# Mutating an antibody Fv against citrate lyase holo-[acyl-carrier protein] synthase

The target was citrate lyase holo-[acyl-carrier protein] synthase from Peptoniphilus indolicus.

Target sequence: MEENLKDNIFNDGSRPSIVEVMDRREERVYQIRQLLNSENCVVCLKLNIPGEVKNNDWILKVFDKAVEKIDKKLLENGIDIEKKSVQNLKTGPEYIFSVIEDSKIIKEYMVEIEEETPIGRLYDIDVETADGSVSRQDINKEERKCFICDKPSKICSSSRAHSVEEMLAYISGLILNEIE

Starting Fv, numbered sequentially along each chain: VH: QVQLVQSGAEVKKPGASVKVSCKASGYKFDFGDMHWVRQAPGQGLEWMGTILPVFGRINYAQKFQGRVSMTRDTSTSTVYMELSSLRYEDTAVYYCARQEPPLIDGNVTYAGIYLEYWGQGTLVTVSS VL: QSVLTQPASVSGSPGQSITISCTGTSSEVDSLMFVSWYQQHPGKAPKLMIYEVGKRASGVSSRFSGSKSGNTASLTISGLQAEDEADYYCFSDAPSGGYVFGGGTKLTVL

Here is the predicted structure of the unmutated complex.
């Protein structure tokens, strides 16, 4: 069921061009590689928001809450952040940090954060090492799930099960219910 | 302390080219976009373009496309702006300005679309 | 012509508050979340005052504040002082990529 588009919180905000998005992706890779060494891993939090609008006040509120959850999880487990960066970008807010800890342990904590609440499905938390990304499969976890139907996200995306407008309406309802 | 030091004033004839340098010091050169902004006498600020020093990636204002070239030399922490086919209306003060704060102990505390550090400006006079 | 429109001049008396507007076209509305404001005294390089709509740059007086509503960003200076007499520019990203300054506003303190 499609939500009323008038209640969509993605009607205003930053609309980066495709070139700007790809440029940021290259900059992010470089930034991560500058932080990586043989003893650490680097964690990158982004938000998985479909459509043209990649940043606005609501997106920033979701992001800030995710940063709090990550920092709290690390603190509770005695893990010190080595270096960090919080960037509020036209392409979306990003949190990039390094820790000296077993990357699979870190990935487990990040997946827990992604799964503990419905809004966590918006979190895209990658864990990188000198040898590459740590996947959910590397820690025996299920694939990411669709925002709407709980099917694996790849299956929903490839089958075009939900329109962008439907996804944005659902996400808007989720954000308004969880953050307010 | 971050400093942006520009090359000195220049006098050029119409049709010539000018190359203005901007040397960064105080922090790692690779981070943050470097912008070029000009101001004709009695006029407002005009954005000319941006270079990301680490990749040499550029974005020119459409008005200057075809006449402006922005380059960098990472070994000297310097960016350059070259403006060709000079006209009388190109008489202006040319500023370099840095978009992001520099790293502090490896931390990037903020990245946004604002010009925190400015060079002192370079007067370019186009006169016959 | 700038696509960010500012009044050419504003004036106020010492102690008063004034507001300088910066209005984008309808295509600029969504990019104003990164608007920044610069003060420029004659013969000097611009100085960053406000970034990301309402955040003050380091060392900037709390008399300076920023906000936005719709496609208009605003710089407000309360408790005007003689040294506030300067040119003020807004700056923002553009929808097609790149960046743009507003046309500038001369503030006169009477």
């Amino acid at each position: 069921m499609e939500e009323n588009l008038k209640d969509n919180i993605f009607n205003d905000g930053s609309r980066p061009s495709i070139v700007e998005v790809m440029d940021r992706r290259e900059e992010r890779v470089y930034q991560i590689r500058q932080l990586l060494n043989s003893e650490n891993c680097v964690v990158c939090l982004k938000l998985n928001i479909p459509g043209e609008v990649k940043n606005n006040d609501w997106i920033l509120k979701v992001f800030d809450k995710a940063v709090e959850k990550i920092d709290k999880k690390l603190l509770e487990n005695g893990i010190d952040i080595e270096k960090k960066s919080v960037q509020n970008l036209k392409t979306g807010p990003e949190y990039i940090f390094s820790v000296i800890e077993d990357s699979k342990i870190i990935k487990e904590y990040m997946v827990e954060i992604e799964e503990e609440t419905p809004i966590g499905r918006l979190y895209d938390i990658d864990v990188e090492t000198a040898d590459g990304s740590v996947s959910r499969q590397d820690i025996n976890k299920e694939e990411r799930k669709c925002f709407i139907c709980d099917k694996p996200s790849k299956i929903c995306s490839s089958s075009r099960a939900h329109s962008v407008e439907e996804m944005l309406a659902y996400i808007s309802g989720l954000i308004l219910n969880e953050i307010e | 302390q971050v400093q942006l030091v520009q090359s000195g004033a220049e006098v050029k004839k119409p049709g010539a080219s000018v190359k203005v340098s901007c040397k960064a010091s105080g922090y790692k050169f690779d981070f943050g976009d470097m912008h070029w902004v000009r101001q004709a006498p009695g006029q407002g600020l005009e954005w000319m373009g941006t270079i990301l020093p680490v990749f040499g990636r550029i974005n020119y204002a459409q008005k200057f496309q075809g006449r402006v070239s922005m380059t960098r030399d990472t070994s000297t922490s310097t960016v350059y702006m070259e403006l060709s086919s000079l006209r009388y209306e190109d008489t202006a003060v040319y500023y370099c300005a840095r978009q992001e704060p520099p790293l502090i102990d490896g931390n990037v505390t903020y990245a946004g679309i604002y010009l925190e550090y400015w060079g002192q400006g370079t007067l370019v006079t186009v006169s016959s | 012509q700038s696509v960010l429109t500012q009044p050419a001049s504003v004036s106020g008396s010492p102690g008063q508050s004034i507001t300088i507007s910066c209005t984008g076209t309808s295509s600029e509305v969504d990019s104003l979340m990164f608007v920044s404001w610069y003060q420029q005294h004659p013969g000097k390089a611009p100085k960053l005052m406000i970034y990301e709509v309402g955040k003050r740059a380091s060392g900037v007086s709390s008399r300076f504040s920023g906000s936005k509503s719709g496609n208009t960003a605003s710089l407000t200076i309360s408790g005007l002082q003689a040294e506030d007499e300067a040119d003020y520019y807004c700056f923002s990203d553009a929808p097609s990529g790149g960046y743009v300054f507003g046309g500038g506003t001369k503030l006169t303190v009477l």

All structures and effects on binding are computed estimates that have not been tested experimentally.

## Round 1: heavy aspartate 30 to threonine

In the starting design, the first reference, heavy Asp30 in CDR-H1 formed a hydrogen bond with Tyr30 on a target helix. With threonine in its place, predicted affinity was about the same, and the reference stood. Thr30 made no lasting contact, while heavy Tyr110 came to rest against target Gln87. Either the hydrogen bond was worth little or the new packing offset its loss.

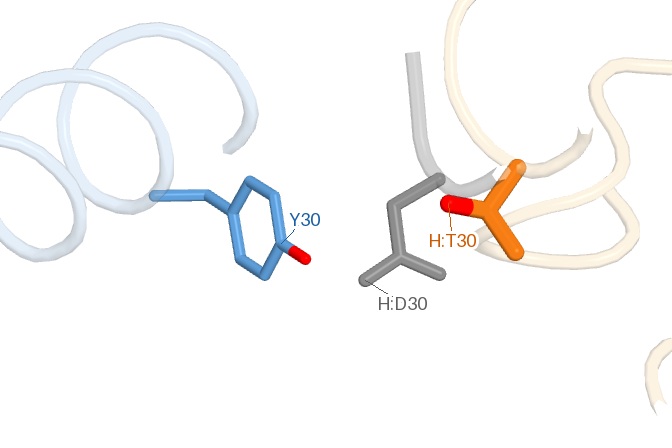
Heavy aspartate 30 to threonine beside target Tyr30, with the old side chain gray, the new one orange and the target's residues blue. Here and below, any dashes link polar atoms that lie close in one sampled model; a bond that most other predictions lack is treated as absent in the text.

## Round 2: heavy isoleucine 113 to valine

Heavy Ile113, in CDR-H3, had no persistent contact with the target. The valine variant was predicted to bind more weakly and was set aside. Valine made no persistent contact either, so the contacts left the decline unexplained.

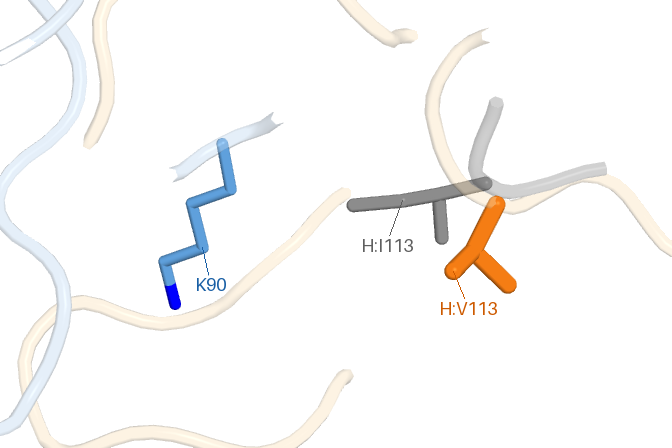
Heavy isoleucine 113 to valine, with target Lys90.

## Round 3: heavy glycine 112 to arginine

The adjacent heavy Gly112 only grazed target Asn88. Predicted affinity was far lower with arginine, and glycine was retained. The variant could not be placed on the target with confidence. The site may have lacked room for a side chain, or the loop may have needed a backbone conformation that glycine adopts most easily.

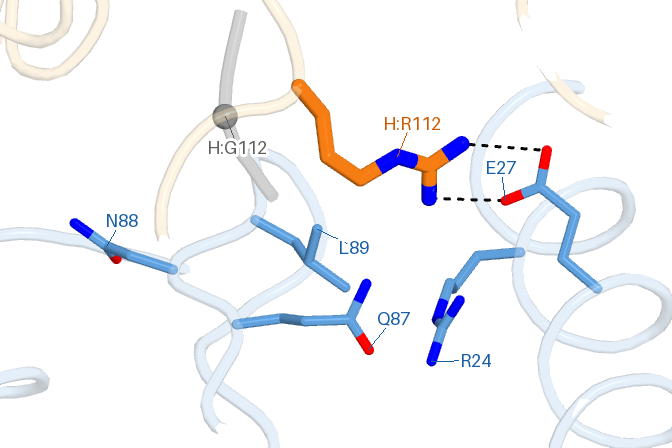
Heavy glycine 112 to arginine, with target Arg24, Glu27, Gln87, Asn88 and Leu89.

## Round 4: heavy glycine 106 to leucine

Heavy Gly106, also in CDR-H3, lay in marginal contact with target Lys83. Leucine left predicted affinity essentially unchanged and was not adopted. It merely brushed target Lys84, suggesting a peripheral position where added hydrophobic bulk found little to cover.

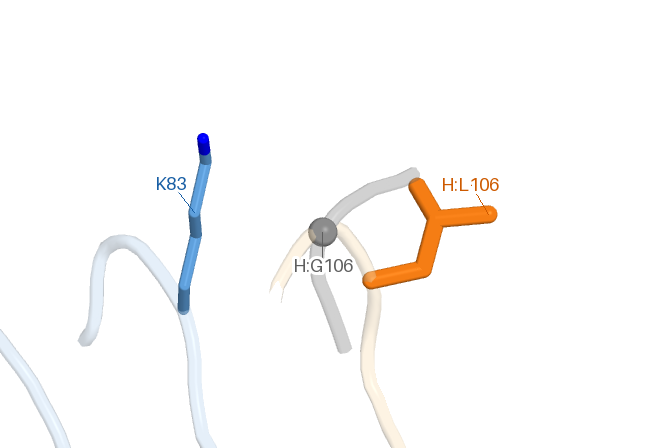
Heavy glycine 106 to leucine, with target Lys83.

## Round 5: light glutamate 52 to glycine

Light Glu52, in CDR-L2, packed against target Asn88 and hydrogen-bonded to it. On its replacement by glycine, the modelled interface deteriorated, so the reference was kept.

Gly52 lost hold of the target. Heavy Phe31 gained packing on target Glu27, and heavy Tyr110 gained packing on target Gln87 and a backbone hydrogen bond with Asn88. These apparently did not make up for the glutamate, whose carboxylate is a good acceptor for an asparagine amide.

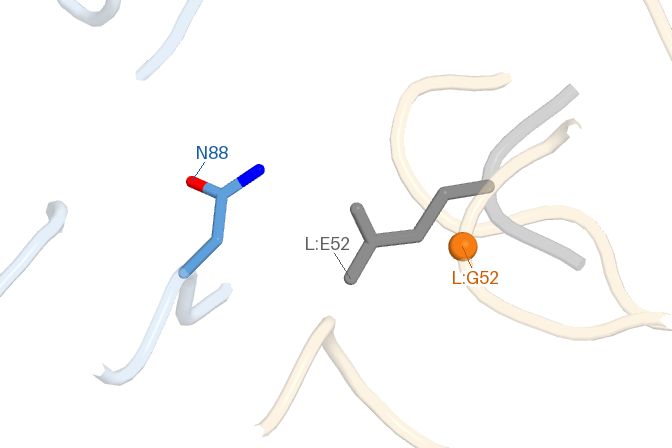
Light glutamate 52 to glycine, with target Asn88.

## Round 6: light glycine 97 to threonine

Light Gly97, in CDR-L3, scarcely reached target Glu20. The threonine variant was about as likely to bind as the reference, by the model, and did not replace it. Thr97 had no stable partner on the target, although heavy Tyr110 now packed against target Asn88. The position seemed to contribute little to recognition.

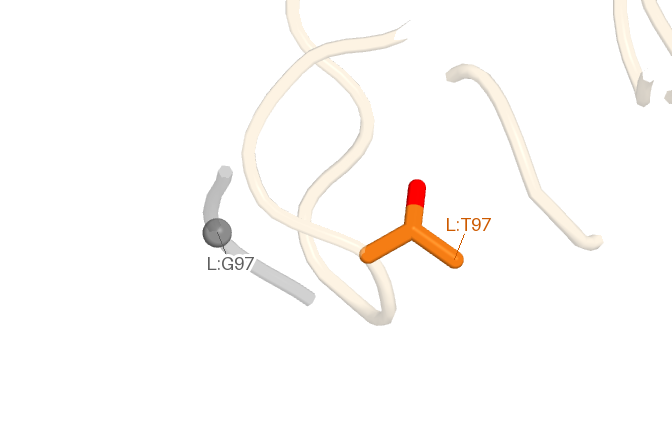
Light glycine 97 to threonine, with the old binder laid onto the new pose and no target residue near enough to be drawn.

## Round 7: light methionine 33 to asparagine

Light Met33, in CDR-L1, lay against Asn55 and Asn56 in a target loop. Predicted affinity decreased with asparagine, and methionine stayed. Asn33 kept only faint contact with the pair, though light Phe34 picked up packing on target Asn55. Even this polar patch was probably better covered by a long, flexible side chain than by a short amide.

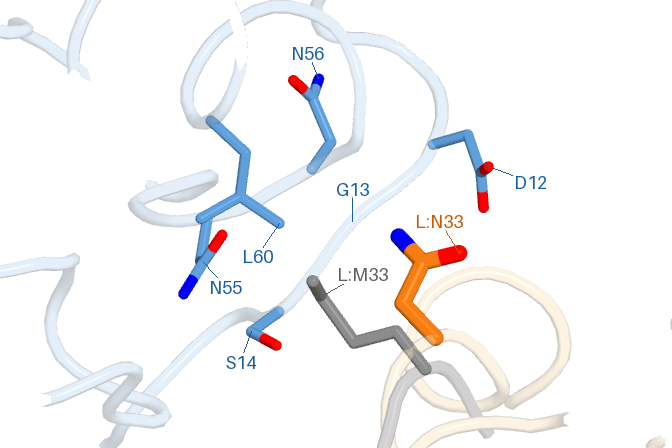
Light methionine 33 to asparagine, with target Asn55, Asn56 and nearby loop residues Asp12, Gly13 and Ser14.

## Round 8: heavy alanine 111 to valine

Heavy Ala111, in CDR-H3, shared a backbone hydrogen bond with Asn88 on a target strand. Valine produced no clear change in predicted affinity, and the reference remained.

Val111 bonded to the backbones of both Val86 and Asn88 of the target. Heavy Tyr110 also packed against and hydrogen-bonded to target Asn88, and heavy Ile113 met target Lys90. Valine suits strand-like pairing, yet the extra contacts brought no evident advantage.

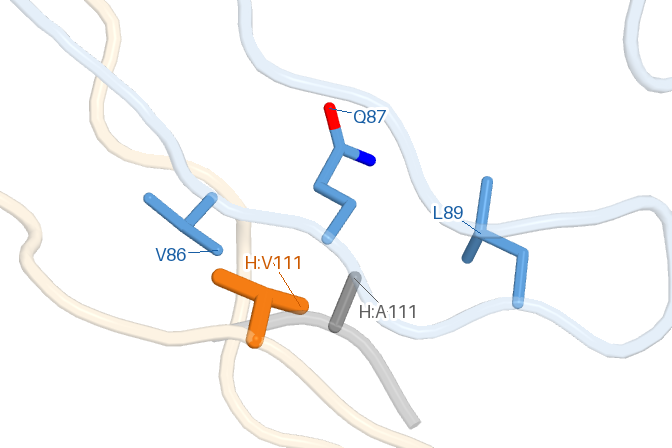
Heavy alanine 111 to valine, with target Val86, Gln87 and Leu89.

## Round 9: heavy isoleucine 113 to histidine

In the reference, heavy Ile113 still had no sustained hold on the target. Predicted affinity was higher with histidine, and this variant became the reference.

His113 packed against target Leu89 and Lys90, in the loop following the strand, and hydrogen-bonded to the Lys90 backbone. Heavy Phe31 also gained packing on target Gln31. The imidazole ring probably helped by combining a flat packing surface with hydrogen-bonding nitrogens, which neither isoleucine nor valine could offer.

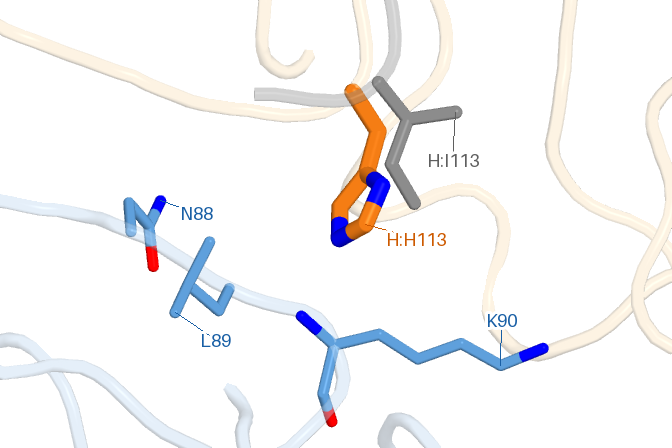
Heavy isoleucine 113 to histidine, with target Asn88, Leu89 and Lys90.

## Round 10: heavy leucine 103 to phenylalanine

Heavy Leu103, in CDR-H3, rested on Gln31 and Leu35 of the target helix. With phenylalanine the modelled interface improved, and the mutation joined His113 in the reference.

Phe103 kept both helix contacts and reached target strand residues Lys84, Ser85 and Ile96. Elsewhere, heavy Lys28 packed on target Gln34 and heavy Thr109 hydrogen-bonded to target Ser85. The larger ring appeared to fill a space between helix and strands that leucine had only partly occupied.

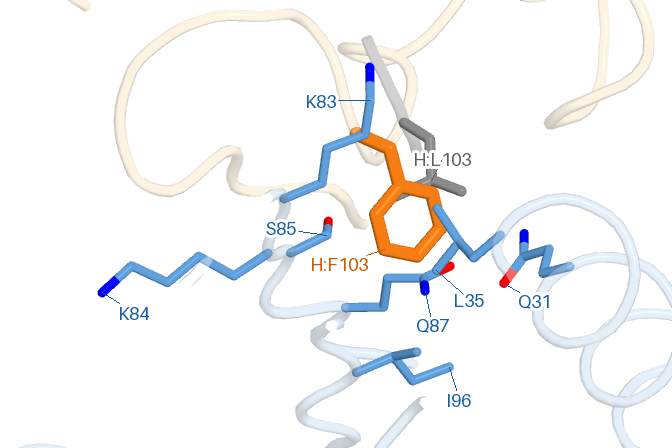
Heavy leucine 103 to phenylalanine, with target residues including Gln31, Leu35, Lys84, Ser85 and Ile96.

## Round 11: heavy aspartate 30 to alanine

Heavy Asp30 now packed against target Tyr30 as well as hydrogen-bonding to it. The alanine variant was less likely to bind, by the model, and was dropped.

Ala30 kept the packing without the hydrogen bond, and a salt bridge between heavy Asp105 and target Lys83 disappeared. Light Asp30 gained a salt bridge with target Lys90, and light Ser31 packed on target Gly13. Threonine had shed the same hydrogen bond harmlessly in an earlier reference, so that bond alone was an uncertain explanation.

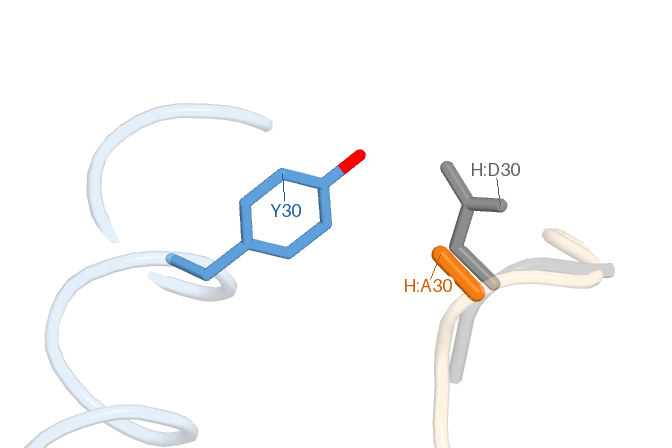
Heavy aspartate 30 to alanine, with target Tyr30.

## Round 12: heavy phenylalanine 103 to serine

Heavy Phe103 spanned target Gln31, Leu35, Lys84, Ser85 and Ile96. Predicted affinity was lower with serine, and the ring was retained.

Ser103 had no lasting contact. Heavy Lys28 also let go of target Gln34, and heavy Asp30 lost its hydrogen bond to target Tyr30. Heavy Arg57 gained a salt bridge with target Glu27 and heavy Tyr110 packed on target Gln87, apparently without compensating. Taken together, serine, leucine and phenylalanine suggested that this site rewarded hydrophobic bulk.

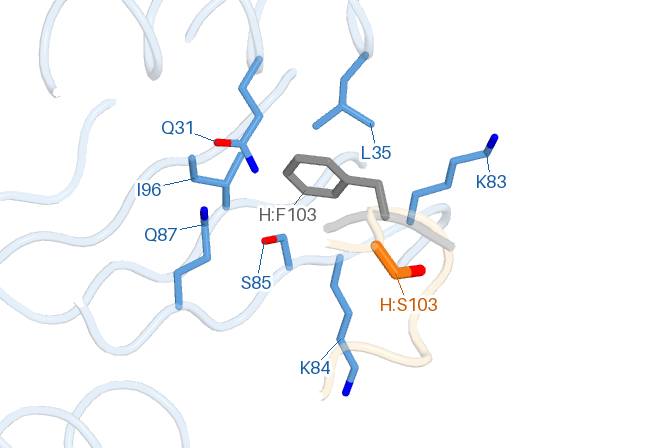
Heavy phenylalanine 103 to serine, with target residues including Gln31, Leu35, Lys84, Ser85 and Ile96.

## Round 13: heavy asparagine 107 to tyrosine

Heavy Asn107, in CDR-H3, made glancing contact with target Lys84. The tyrosine variant was predicted to bind more weakly and went no further. Tyr107 engaged Lys84 no better, while heavy Lys28, Phe103 and Asp105 lost their respective contacts with target Gln34, Ile96 and Lys83. The ring may have shifted the loop without finding a surface of its own.

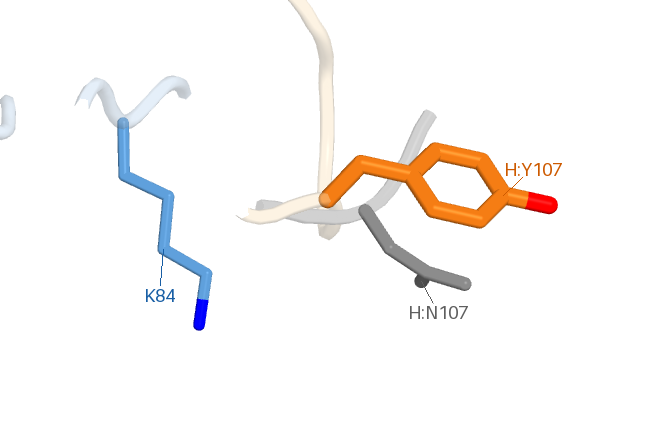
Heavy asparagine 107 to tyrosine, with target Lys84.

## Round 14: heavy alanine 111 to serine

By this stage, heavy Ala111 formed backbone hydrogen bonds with both Val86 and Asn88 of the target. Predicted affinity increased with serine, which was carried forward alongside Phe103 and His113.

Ser111 preserved the same bonds, and the only added contact was between light Ser31 and target Gly13. A small polar side chain may have suited the site better than alanine or valine, but the contacts did not show why.

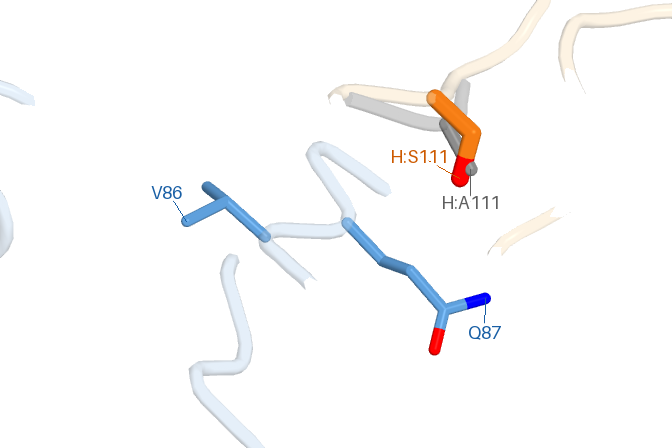
Heavy alanine 111 to serine, with target Val86 and Gln87.

## Round 15: heavy glycine 112 to aspartate

Heavy Gly112 remained in slight contact with target Asn88. The modelled interface deteriorated with aspartate, leaving the reference unchanged.

Asp112 sat near the like charge of target Glu27, and the contacts of CDR-H3 shifted. Heavy Pro102, Val108 and Thr109 lost their respective contacts with target Gln87, Lys84 and Val86. Heavy Asn107 gained packing on target Lys84, and heavy Tyr110 bonded to the target backbone at Val86 and Asn88. Repulsion probably contributed, but arginine had fared worse still, pointing to a need for glycine's size or flexibility.

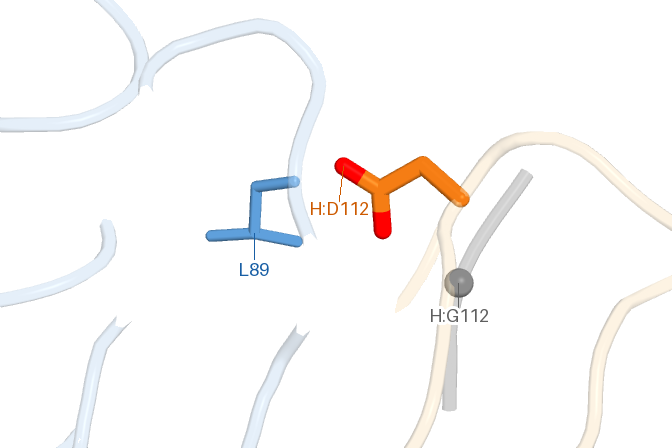
Heavy glycine 112 to aspartate, with target Leu89 and the old binder laid onto the new pose.

## Round 16: light phenylalanine 34 to leucine

Light Phe34, in CDR-L1, lay across target Asn88, Leu89 and Lys90. Leucine lowered predicted affinity and was not kept.

Leu34 reached only Lys90, which lost its salt bridge with light Asp93. New hydrogen bonds linked the backbone of heavy Asn107 to target Lys84, and that of light Gly98 to target Glu20 and Lys90. They seemed insufficient to replace the broad aromatic face and the ion pair.

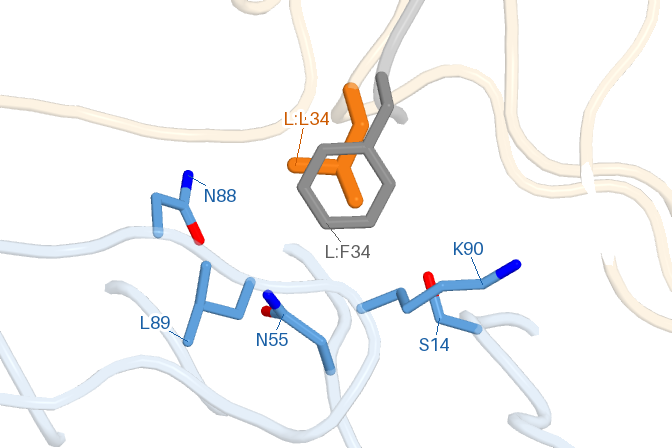
Light phenylalanine 34 to leucine, with target Ser14, Asn55, Asn88, Leu89 and Lys90.

## Round 17: light phenylalanine 34 to methionine

Light Phe34, still covering target Asn88, Leu89 and Lys90, was next exchanged for methionine. This variant was predicted to bind much more weakly, and the reference held.

Met34 packed on target Asn55, Asn88 and Leu89 but missed Lys90. Heavy Asn107 again bonded to the backbone of target Lys84, while light Asp93 packed against target Lys90 without forming the salt bridge. Both replacements thus broke that bridge, suggesting that the ring helped position the lysine.

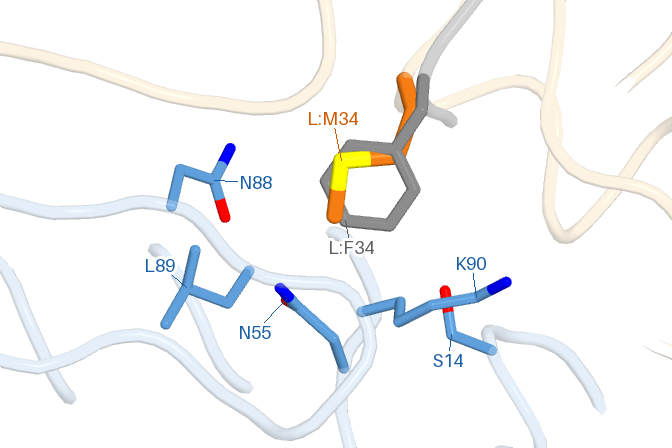
Light phenylalanine 34 to methionine, with target Ser14, Asn55, Asn88, Leu89 and Lys90.

## What the target wanted from a binder

The best design came from round 14 and carried three heavy-chain mutations: leucine 103 to phenylalanine, alanine 111 to serine and isoleucine 113 to histidine. Its interface was modelled with confidence, and its predicted affinity was far higher than that of the starting design.

Final sequence: VH: QVQLVQSGAEVKKPGASVKVSCKASGYKFDFGDMHWVRQAPGQGLEWMGTILPVFGRINYAQKFQGRVSMTRDTSTSTVYMELSSLRYEDTAVYYCARQEPPFIDGNVTYSGHYLEYWGQGTLVTVSS VL: QSVLTQPASVSGSPGQSITISCTGTSSEVDSLMFVSWYQQHPGKAPKLMIYEVGKRASGVSSRFSGSKSGNTASLTISGLQAEDEADYYCFSDAPSGGYVFGGGTKLTVL

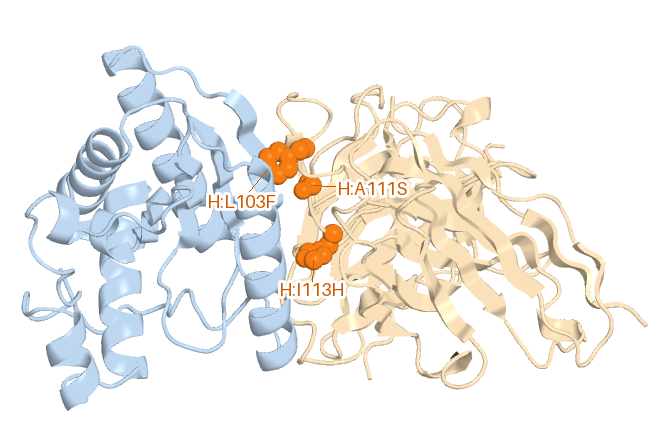
The whole final complex, with the target pale blue, the binder pale orange and the side chains that differ from the start as orange spheres.

Along the target helix, the models placed heavy Phe31, Leu52, Val54 and Phe55 over the stretch from Glu26 to Gln34, with heavy Arg57 pairing with target Asp23 and Glu26. These binder residues were never varied. Between helix and strands, the predictions favored a large aromatic side chain at heavy 103. At heavy 30, beside target Tyr30, they preferred aspartate to alanine and tolerated threonine.

Along the target strand, heavy Thr109 and Ser111 supplied backbone pairing with Val86 and Asn88, and the predictions favored serine at heavy 111 and glycine at heavy 112. Around target Asn88 to Lys90, they favored a hydrogen-bonding ring at heavy 113, an aromatic face at light 34 and an acceptor such as glutamate at light 52, with light Asp93 countering the lysine's charge. Target Asn55 and Asn56 were better served by a long methionine at light 33 than by asparagine.

The predictions argued against either charge at heavy 112, a bulky ring at heavy 107, and trimming the side chains that covered the target. Added bulk at heavy 106 or light 97 offered no benefit. They favored larger side chains where these reached more target surface while leaving the strand pairing and the salt bridge to target Lys90 intact.